# Side-chain swaps in an antibody Fv against a STAS/SEC14 domain-containing protein

The target was a STAS/SEC14 domain-containing protein from Owenweeksia hongkongensis, possibly a single domain of it. The site consisted mainly of loops, bordered by helices. Every structure here, and every gain, loss or lack of change in binding, was computed rather than measured.

Target sequence: MKHVFRILPEHKLIIELCGSSFGLDDYIEFKKREITHPDFNPEYDILSDLRCSNFTVPAKDVHKMVTFFKESIRLDIDRKGCLLTLEPLQTAYSMLFEKHMTDSIVTWKVCTTEVEALSWLHYPLSLTKLEEILEELKSESLM

Starting Fv: VH: EVQLQQSGAELVRPGALVKLSCKASGFSLKSRYIHWVKQRPEQGLELIGWINLKNGETIYDPKFQDKASITADTSSNTAYLQLSSLTSEDTAVYYCARLVSSRSNYWGQGTTLTVSS VL: DIKMTQSPSSMSASLGESVTITCKASRDLLRSVSWYQQKPWKSPKTLIYYAIKLADGVPSRFSGSGSGQDYSLTISSLESDDTATYYCLQLLSELHTFGSGTKLELK

This is the structural model for those sequences.
């Protein structure tokens, strides 16, 4: 599975479906594609679905992902992000990322259910719609 | 209304020290970026440096590293630019600004500094 | 150090014409570019953020474009109020770099 995303201007939301192998260079390349996309808006909230990901980035290098994000977008307004996890290692990496982001522009929350994620983001869209988009993204990730 | 209100014009002698101020209204400086920009008469804009009030980090253009000191007081919602060892080359308009990747970009009205013997 | 090459340095144009100002960077800016307008004796005003996004209250005849190393500001249907100097700014590196400016005068 490769990293894929959908930008939803009508919902002021970015949905990311993260790929099965999650390395530092893969993350940077993915984020470059996202932030240069014509529909990208730095003020949109983010839902990152990590439930299919096996992290290959060393824990000591998680700060490099945070540094790239901060340097690529000079933003000082609050955004909400959700890191949607299933497996304990995904949750552990997400909590480490969240810790490095405490002094950043995005308030991240680690969520273990889609309902929890939507609640954190103030239901920008319905659960049914979110699941439809994630299913479409899963198909795109295998192409 | 969001504004960056700068202190009044300064006339100073060479070798002096001056502290310019920039008071924010309509938003808090807490956790924000504030930039200082120099413009000499009939010249372009050049960055002096900036402060990230989220973590207290300051960044200076190397040209200004021994000339300028950027500070802020979040309790008074005011940012400061201190310039030392003034020469005629420091005669300029100085702007404070919030220069970010979002639509929340703002400029102060500028402070004219004249360094004259 | 990211170098910004802005061109032209000055230009004259007639009311109702369209003009384009360019900034070329020494590296890919990932659209981390803003455009500012400075009228005589005034502080700068933000026109465009994130390369293509129009700032609040700015007329739609202003537009930004570009990606990679090449960025442009276009002003369509010029009005007399558009007499100003225009600057680009890169925000990618910590040492933000302004372009040298483009002075626009109406004939």
């Amino acid at each position: 599975m490769k990293h894929v995303f959908r930008i939803l201007p009508e919902h002021k939301l970015i949905i990311e479906l993260c790929g099965s192998s999650f390395g530092l260079d893969d993350y940077i390349e993915f984020k470059k594609r996202e932030i240069t996309h014509p529909d990208f808006n730095p003020e949109y909230d983010i839902l990152s679905d990590l439930r299919c990901s096996n992290f290959t980035v060393p824990a000591k290098d998680v700060h490099k992902m945070v540094t790239f994000f901060k340097e690529s977008i000079r933003l000082d307004i609050d955004r909400k992000g959700c890191l949607l996890t299933l497996e304990p290692l995904q949750t552990a990496y997400s909590m480490l990322f969240e810790k490095h982001m405490t002094d950043s522009i995005v308030t991240w929350k680690v969520c273990t259910t889609e309902v929890e994620a939507l609640s954190w983001l103030h239901y920008p869209l319905s659960l049914t719609k979110l699941e439809e988009i994630l299913e479409e993204l899963k198909s795109e990730s295998l192409m | 209304e969001v504004q960056l209100q700068q202190s009044g014009a300064e006339l100073v002698r060479p070798g002096a020290l001056v502290k310019l101020s920039c008071k924010a209204s309509g938003f808090s400086l807490k956790s924000r970026y504030i930039h200082w920009v120099k413009q000499r008469p009939e010249q372009g804009l050049e960055l002096i440096g900036w402060i990230n009030l989220k973590n207290g980090e300051t960044i200076y253009d190397p040209k200004f590293q021994d000339k300028a000191s950027i500070t802020a007081d979040t309790s008074s919602n005011t940012a400061y630019l201190q310039l030392s060892s003034l020469t005629s080359e420091d005669t300029a308009v100085y702007y404070c600004a919030r220069l970010v990747s979002s639509r929340s970009n703002y400029w102060g009205q500028g402070t004219t500094l004249t360094v004259s013997s | 150090d990211i170098k910004m090459t802005q061109s032209p340095s000055s230009m004259s144009a007639s009311l109702g014409e369209s003009v384009t100002i360019t900034c070329k960077a020494s590296r890919d800016l990932l659209r981390s570019v803003s455009w500012y307008q400075q009228k005589p004796w005034k502080s700068p005003k933000t026109l465009i953020y994130y390369a293509i996004k129009l700032a609040d209250g700015v007329p739609s005849r202003f537009s930004g474009s570009g990606s990679g190393q090449d960025y442009s500001l276009t002003i369509s249907s010029l009005e007399s109020d558009d007499t100003a100097t225009y600057y680009c700014l890169q925000l990618l590196s910590e040492l933000h770099t302004f372009g040298s400016g483009t002075k626009l005068e109406l004939k």

Numbering is sequential along each chain. Binder residues are marked VH or VL, and unmarked residues belong to the target. Each variant was built on and compared with the best design so far, called the reference.

In the starting model, CDR-H1, CDR-H3 and CDR-L3 surrounded the target loop bearing Arg74 and Asp76. CDR-L1 and CDR-L2 lay along the stretch from Lys32 to Pro42, CDR-H3 also reached Glu43, and CDR-H2 touched Asp103 and Ser104.

## The loops around Arg74 and Asp76

Predicted binding under VH Y33N was impaired. VH Tyr33, in CDR-H1, had packed against Arg74 and Asp76 while its backbone hydrogen-bonded to Asp76. The variant could not be placed reliably on the target, suggesting that a small amide was a poor substitute for the broad ring.

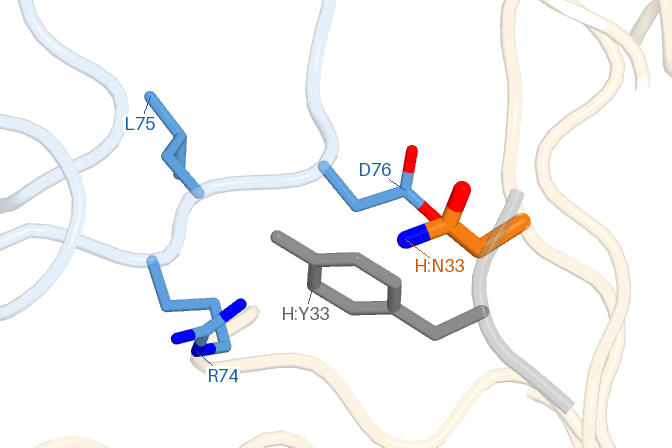
VH Y33N beside Arg74, Leu75 and Asp76, with the old side chain in gray, the new one in orange and target residues in blue. Each close-up shows one of several predicted models, with close polar atoms joined by dashes; the text follows the consensus of the predictions, so the two can differ.

When VL E94D was introduced, predicted binding was left essentially unchanged. VL Glu94, in CDR-L3, had only grazed Arg74, whereas the shorter aspartate formed a salt bridge with it. VH Arg103 meanwhile lost its packing on Glu43. The new ion pair brought no net benefit, and the swap was not kept.

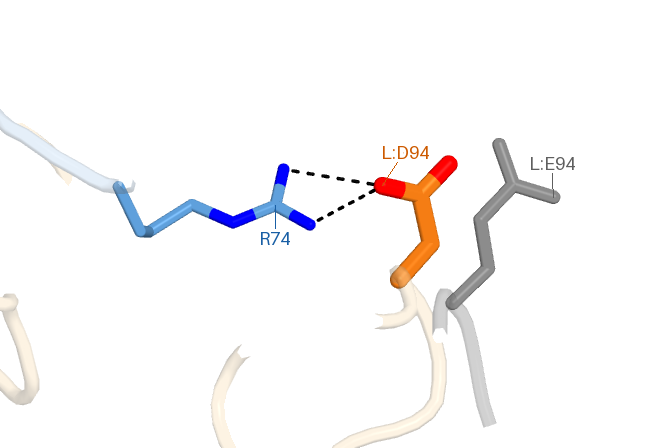
VL E94D shown with Arg74.

The VH R32G variant was predicted to perform far worse than the reference. VH Arg32, in CDR-H1, had rested on Asp76 and hydrogen-bonded to its backbone, and with glycine no dependable complex emerged. Removing the side chain probably sacrificed both interactions and may also have loosened the loop.

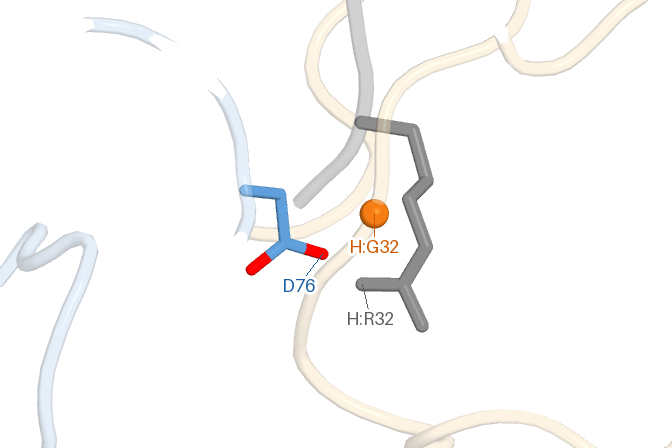
VH R32G shown with Asp76.

Modelled binding under VH S101E + VL H96P was severely impaired. VH Ser101, in CDR-H3, had packed on Arg74 and bonded to its backbone through both side chain and main chain. VL His96, in CDR-L3, had also packed on Arg74. The variant's placement was uncertain. Glutamate cannot donate serine's hydrogen bond and proline constrains a loop, but the two effects could not be separated.

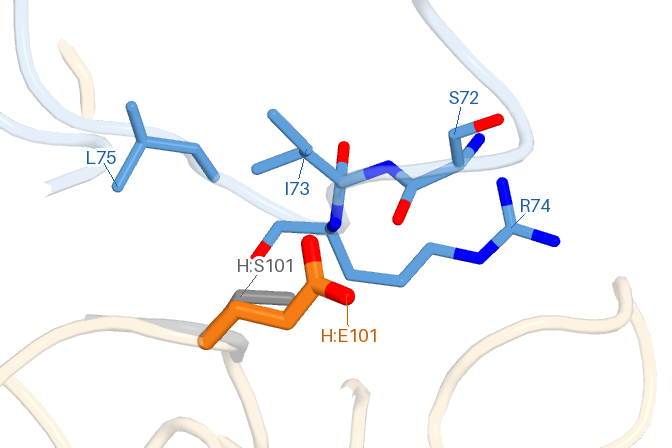
VH S101E, laid onto the earlier design's pose, with Ser72, Ile73, Arg74 and Leu75.

With VH V100N introduced, predicted binding improved. VH Val100, in CDR-H3, had simply packed on Asp76. Asparagine kept that contact and added a hydrogen bond, plausibly because an amide of similar size suits a carboxylate better than a hydrocarbon does. VH Tyr33 gained a bond to the Leu75 backbone and VH Ser102 packed on Ile77, although VH Ser101 and VL His96 no longer packed on Arg74. This variant became the reference.

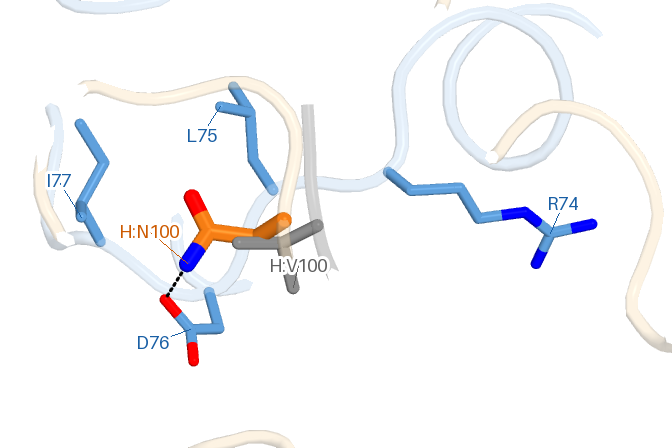
VH V100N among Arg74, Leu75, Asp76 and Ile77.

The VH Y33R variant fell far below the new reference in predicted binding. VH Tyr33 had by then covered Arg74, Leu75 and Asp76 and bonded to the Leu75 backbone. Arginine yielded no trustworthy binding geometry. As with asparagine, loss of the ring was a likely cause, perhaps compounded by positive charge near Arg74.

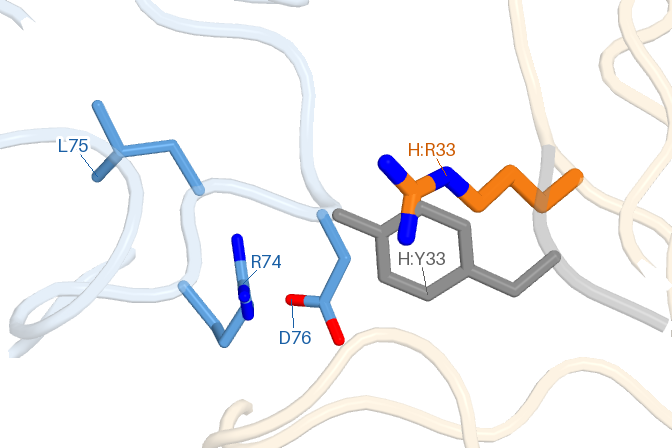
VH Y33R beside Arg74, Leu75 and Asp76.

Computed binding under VL L91Y was greatly impaired. VL Leu91, in CDR-L3, had packed against Arg74 in the reference, and the tyrosine variant could not be positioned with confidence. The larger, rigid ring may not have fitted the space.

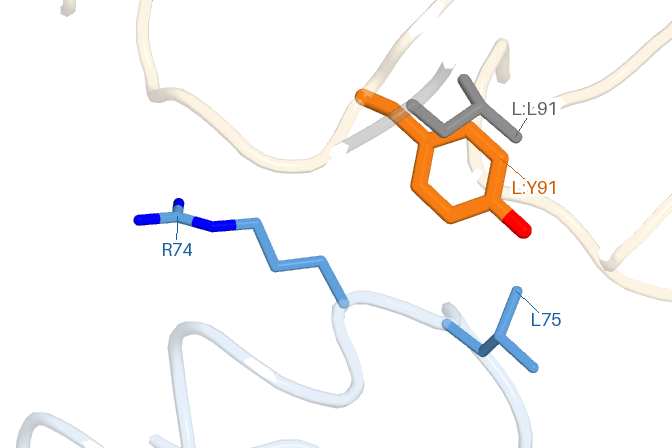
VL L91Y shown with Arg74 and Leu75.

When VL L91D was introduced instead, predicted binding was also sharply weakened, again without a reliable model of the complex. Aspartate might seem a natural partner for Arg74, but it removed the nonpolar surface on which the arginine had rested. Together, the two swaps suggested a need for a medium-sized hydrophobic side chain.

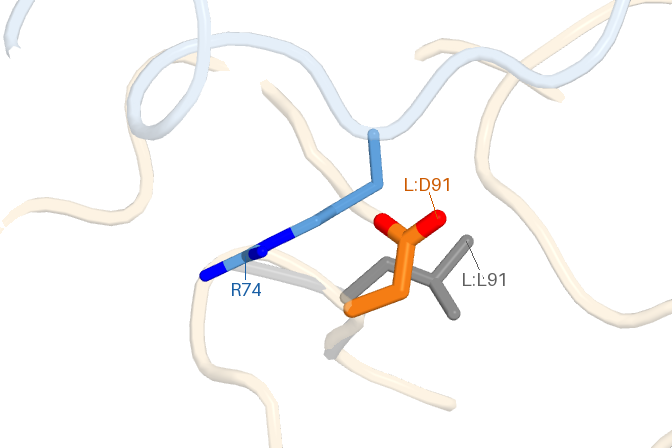
VL L91D, laid onto the earlier design's pose, with Arg74.

The VH Y33F + VH N100H variant was predicted to perform far worse than the reference. Phenylalanine removed the hydroxyl with which VH Tyr33 had bonded to the Leu75 backbone, and histidine put a bulkier ring where VH Asn100 had bonded to Asp76. The resulting complex was too uncertain to interpret, and this variant alone could not assign the loss to either swap.

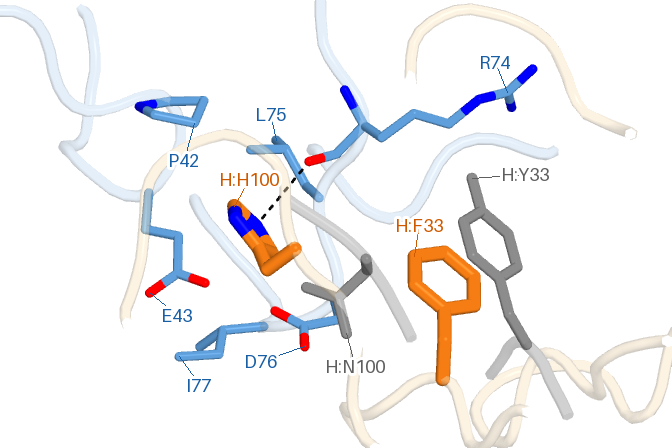
VH Y33F + VH N100H with Pro42, Glu43, Arg74, Leu75, Asp76 and Ile77.

## The light-chain edge near Thr36 and Phe40

Predicted binding under VL R31N was improved. VL Arg31, in CDR-L1, had hydrogen-bonded to the Thr36 backbone, whereas asparagine packed against that residue. Elsewhere, VH Arg98 gained a bond to the Asp76 backbone, VH Ser101 packed on Pro42 and VL Leu30 on Lys32. The shorter, neutral side chain may have let the whole Fv seat better, outweighing the lost bond. The swap joined VH V100N in the reference.

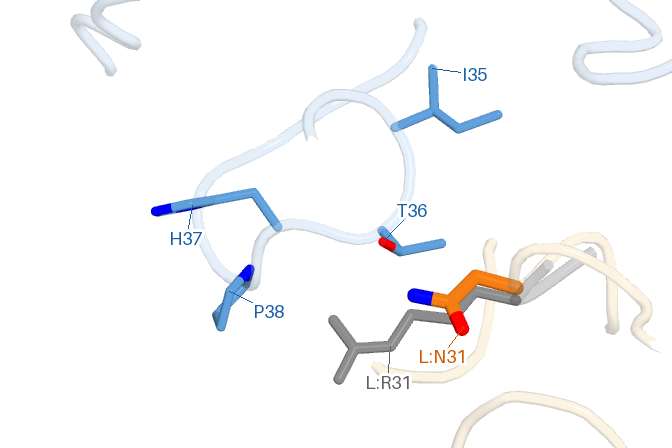
VL R31N beside Ile35, Thr36, His37 and Pro38.

When VL K53H was introduced, expected binding stayed about the same. VL Lys53, in CDR-L2, had bonded to the backbones of Pro38 and Phe40 and packed on Asn41. Histidine retained the Phe40 and Asn41 contacts, so the long, charged side chain appeared dispensable. VL Tyr50 lost its bond to the Ile35 backbone, while VH Ser101 gained packing on Ile73. The reference kept its lysine.

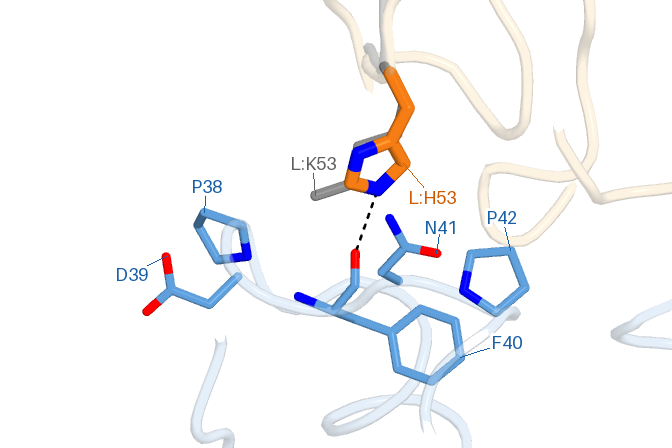
VL K53H with Pro38, Asp39, Phe40, Asn41 and Pro42.

## CDR-H3 and the flanking contacts

The VH N100K variant performed far worse than the reference in the predictions. VH Asn100 had packed on Leu75 and Asp76 and hydrogen-bonded to the latter. Lysine did not pair with Asp76, but lay against Leu75 and Arg74, bringing like charges together. VL Glu94 gained packing on Arg74, but VH Tyr33 lost its bond to Leu75, and VH Ser101 lost its Pro42 contact and its main-chain bond to Arg74. The long side chain seemed to disturb its neighbors as well as forfeit the amide's bond.

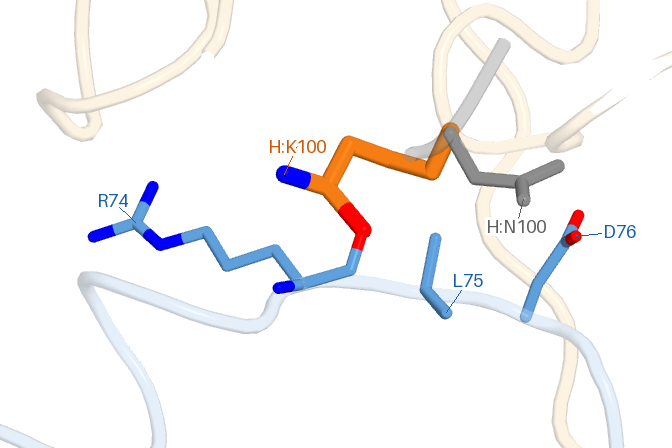
VH N100K beside Arg74, Leu75 and Asp76.

Modelled binding under VH Y33F + VL Y50W was improved. VL Tyr50, in CDR-L2, had packed on Phe40 and Pro42 and bonded to the Ile35 backbone. Tryptophan preserved these contacts and extended the packing to Ile35 and Ile73, as suits a larger ring on a hydrophobic patch. VH Phe33 lost the bond to Leu75 but kept tyrosine's packing and the main-chain bond to Asp76. VL Tyr49 gained contact with Glu43, while VH Lys54 stopped packing on Ser104 and VL Leu91 on Arg74.

Both swaps entered the reference, and neither could be credited alone. Because phenylalanine was tolerated here, histidine became the likelier cause of the loss under VH Y33F + VH N100H, although the backgrounds differed.

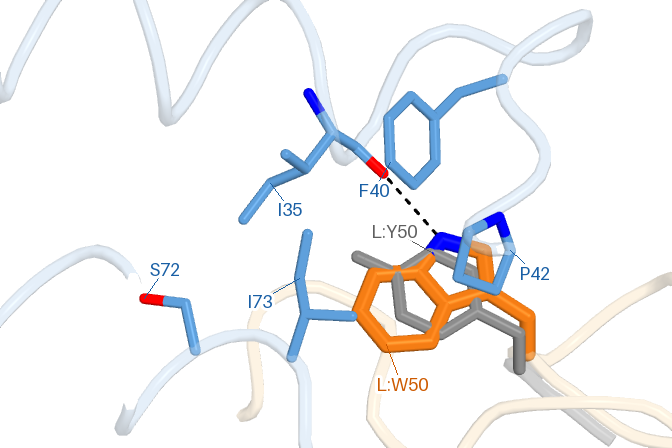
VL Y50W with Ile35, Phe40, Pro42, Ser72 and Ile73.

When VH K54L + VL L91D was introduced, predicted binding was greatly weakened. VH Lys54, in CDR-H2, had packed on Asp103, whereas leucine made no lasting contact. VL Asp91 kept leucine's main-chain bond to Arg74 but formed no salt bridge. VH Arg32 gained packing on Ile105, yet it lost its hydrogen bond to Asp76, as did VH Phe33 and VH Asn100. VL L91D had been harmful alone and may have accounted for the drop, leaving the effect of VH K54L unresolved.

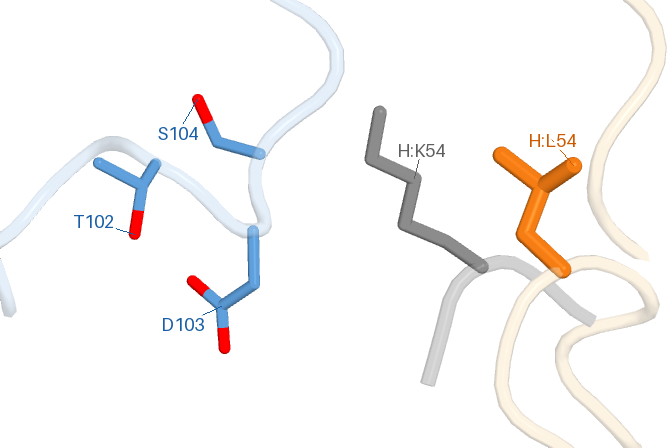
VH K54L beside Thr102, Asp103 and Ser104.

Made again on the updated reference, the VH N100K variant was predicted to perform worse, though by less than before. This time lysine bonded to the Arg74 backbone and packed on Leu75, and a bond between main chains replaced asparagine's side-chain bond to Asp76. VH Ser102 bonded to Glu43 and VL Leu92 packed on Ser72, while VL Tyr49 left Glu43. In neither background did lysine form a salt bridge with Asp76, suggesting that a short amide fitted better than an opposite charge.

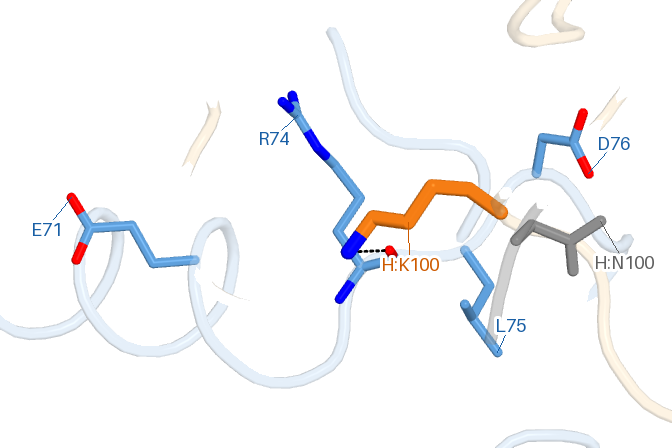
VH N100K with Glu71, Arg74, Leu75 and Asp76.

Predicted binding under VH S102F was severely impaired. VH Ser102, in CDR-H3, had sat against Glu43 and Ile77. Phenylalanine kept Glu43 and reached Asn41 and Pro42, but left Ile77. VH Arg98 and VH Asn100 lost their packing on Asp76, and VH Ser101 its packing on Pro42. The ring probably won its new contacts by displacing the rest of the loop.

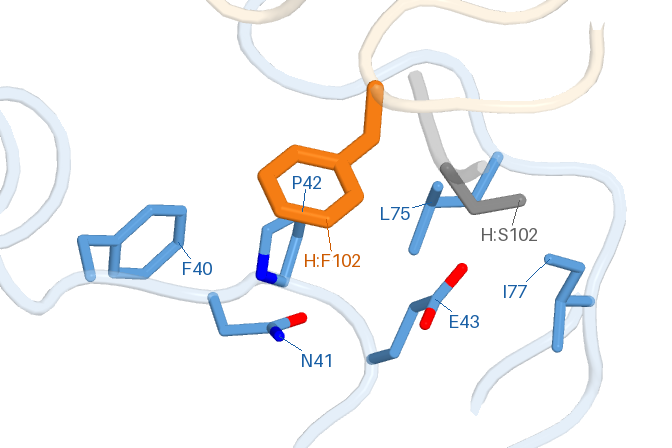
VH S102F among Phe40, Asn41, Pro42, Glu43, Leu75 and Ile77.

## The final design

The best design carried VH Y33F + VH V100N + VL R31N + VL Y50W. It was predicted to bind far better than the starting Fv, and its interface was modelled with confidence.

Final Fv: VH: EVQLQQSGAELVRPGALVKLSCKASGFSLKSRFIHWVKQRPEQGLELIGWINLKNGETIYDPKFQDKASITADTSSNTAYLQLSSLTSEDTAVYYCARLNSSRSNYWGQGTTLTVSS VL: DIKMTQSPSSMSASLGESVTITCKASRDLLNSVSWYQQKPWKSPKTLIYWAIKLADGVPSRFSGSGSGQDYSLTISSLESDDTATYYCLQLLSELHTFGSGTKLELK

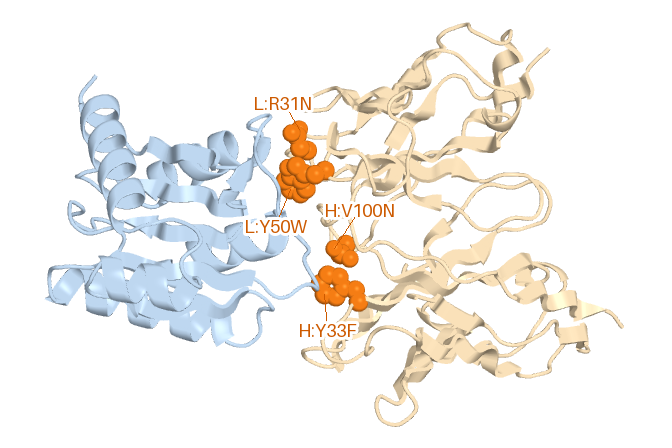
The whole final complex, with the target in pale blue, the binder in pale orange and side chains that differ from the start as orange spheres.

## What the target wants from a binder

The predictions favored a close fit around Arg74, Leu75 and Asp76. Asp76 was best served by VH Arg32, the salt bridge from VH Arg98 and a compact, neutral hydrogen-bond donor at VH 100. VH 33 called for an aromatic ring, with the hydroxyl apparently optional. VH Ser101 and the main chain of VL Leu91 and VL Leu92 held Arg74, and leucine was preferred at VL 91.

On the flank, the models favored a large aromatic at VL 50 over Ile35, Phe40, Pro42 and Ile73, although tryptophan was tested only in a pair. They also favored a short, neutral residue at VL 31, and a small one at VH 102 beside the salt bridge from VH Arg103 to Glu43. VL 53 accepted lysine or histidine, and VL 94 either acidic residue.

The predictions argued against removing the VH 32 side chain, replacing the VH 33 ring with a polar group, and adding bulk at VH 102 or VL 91. Charge matching alone was a poor guide: lysine at VH 100 and aspartate at VL 91 lowered predicted binding, and a new salt bridge from VL 94 left it essentially unchanged.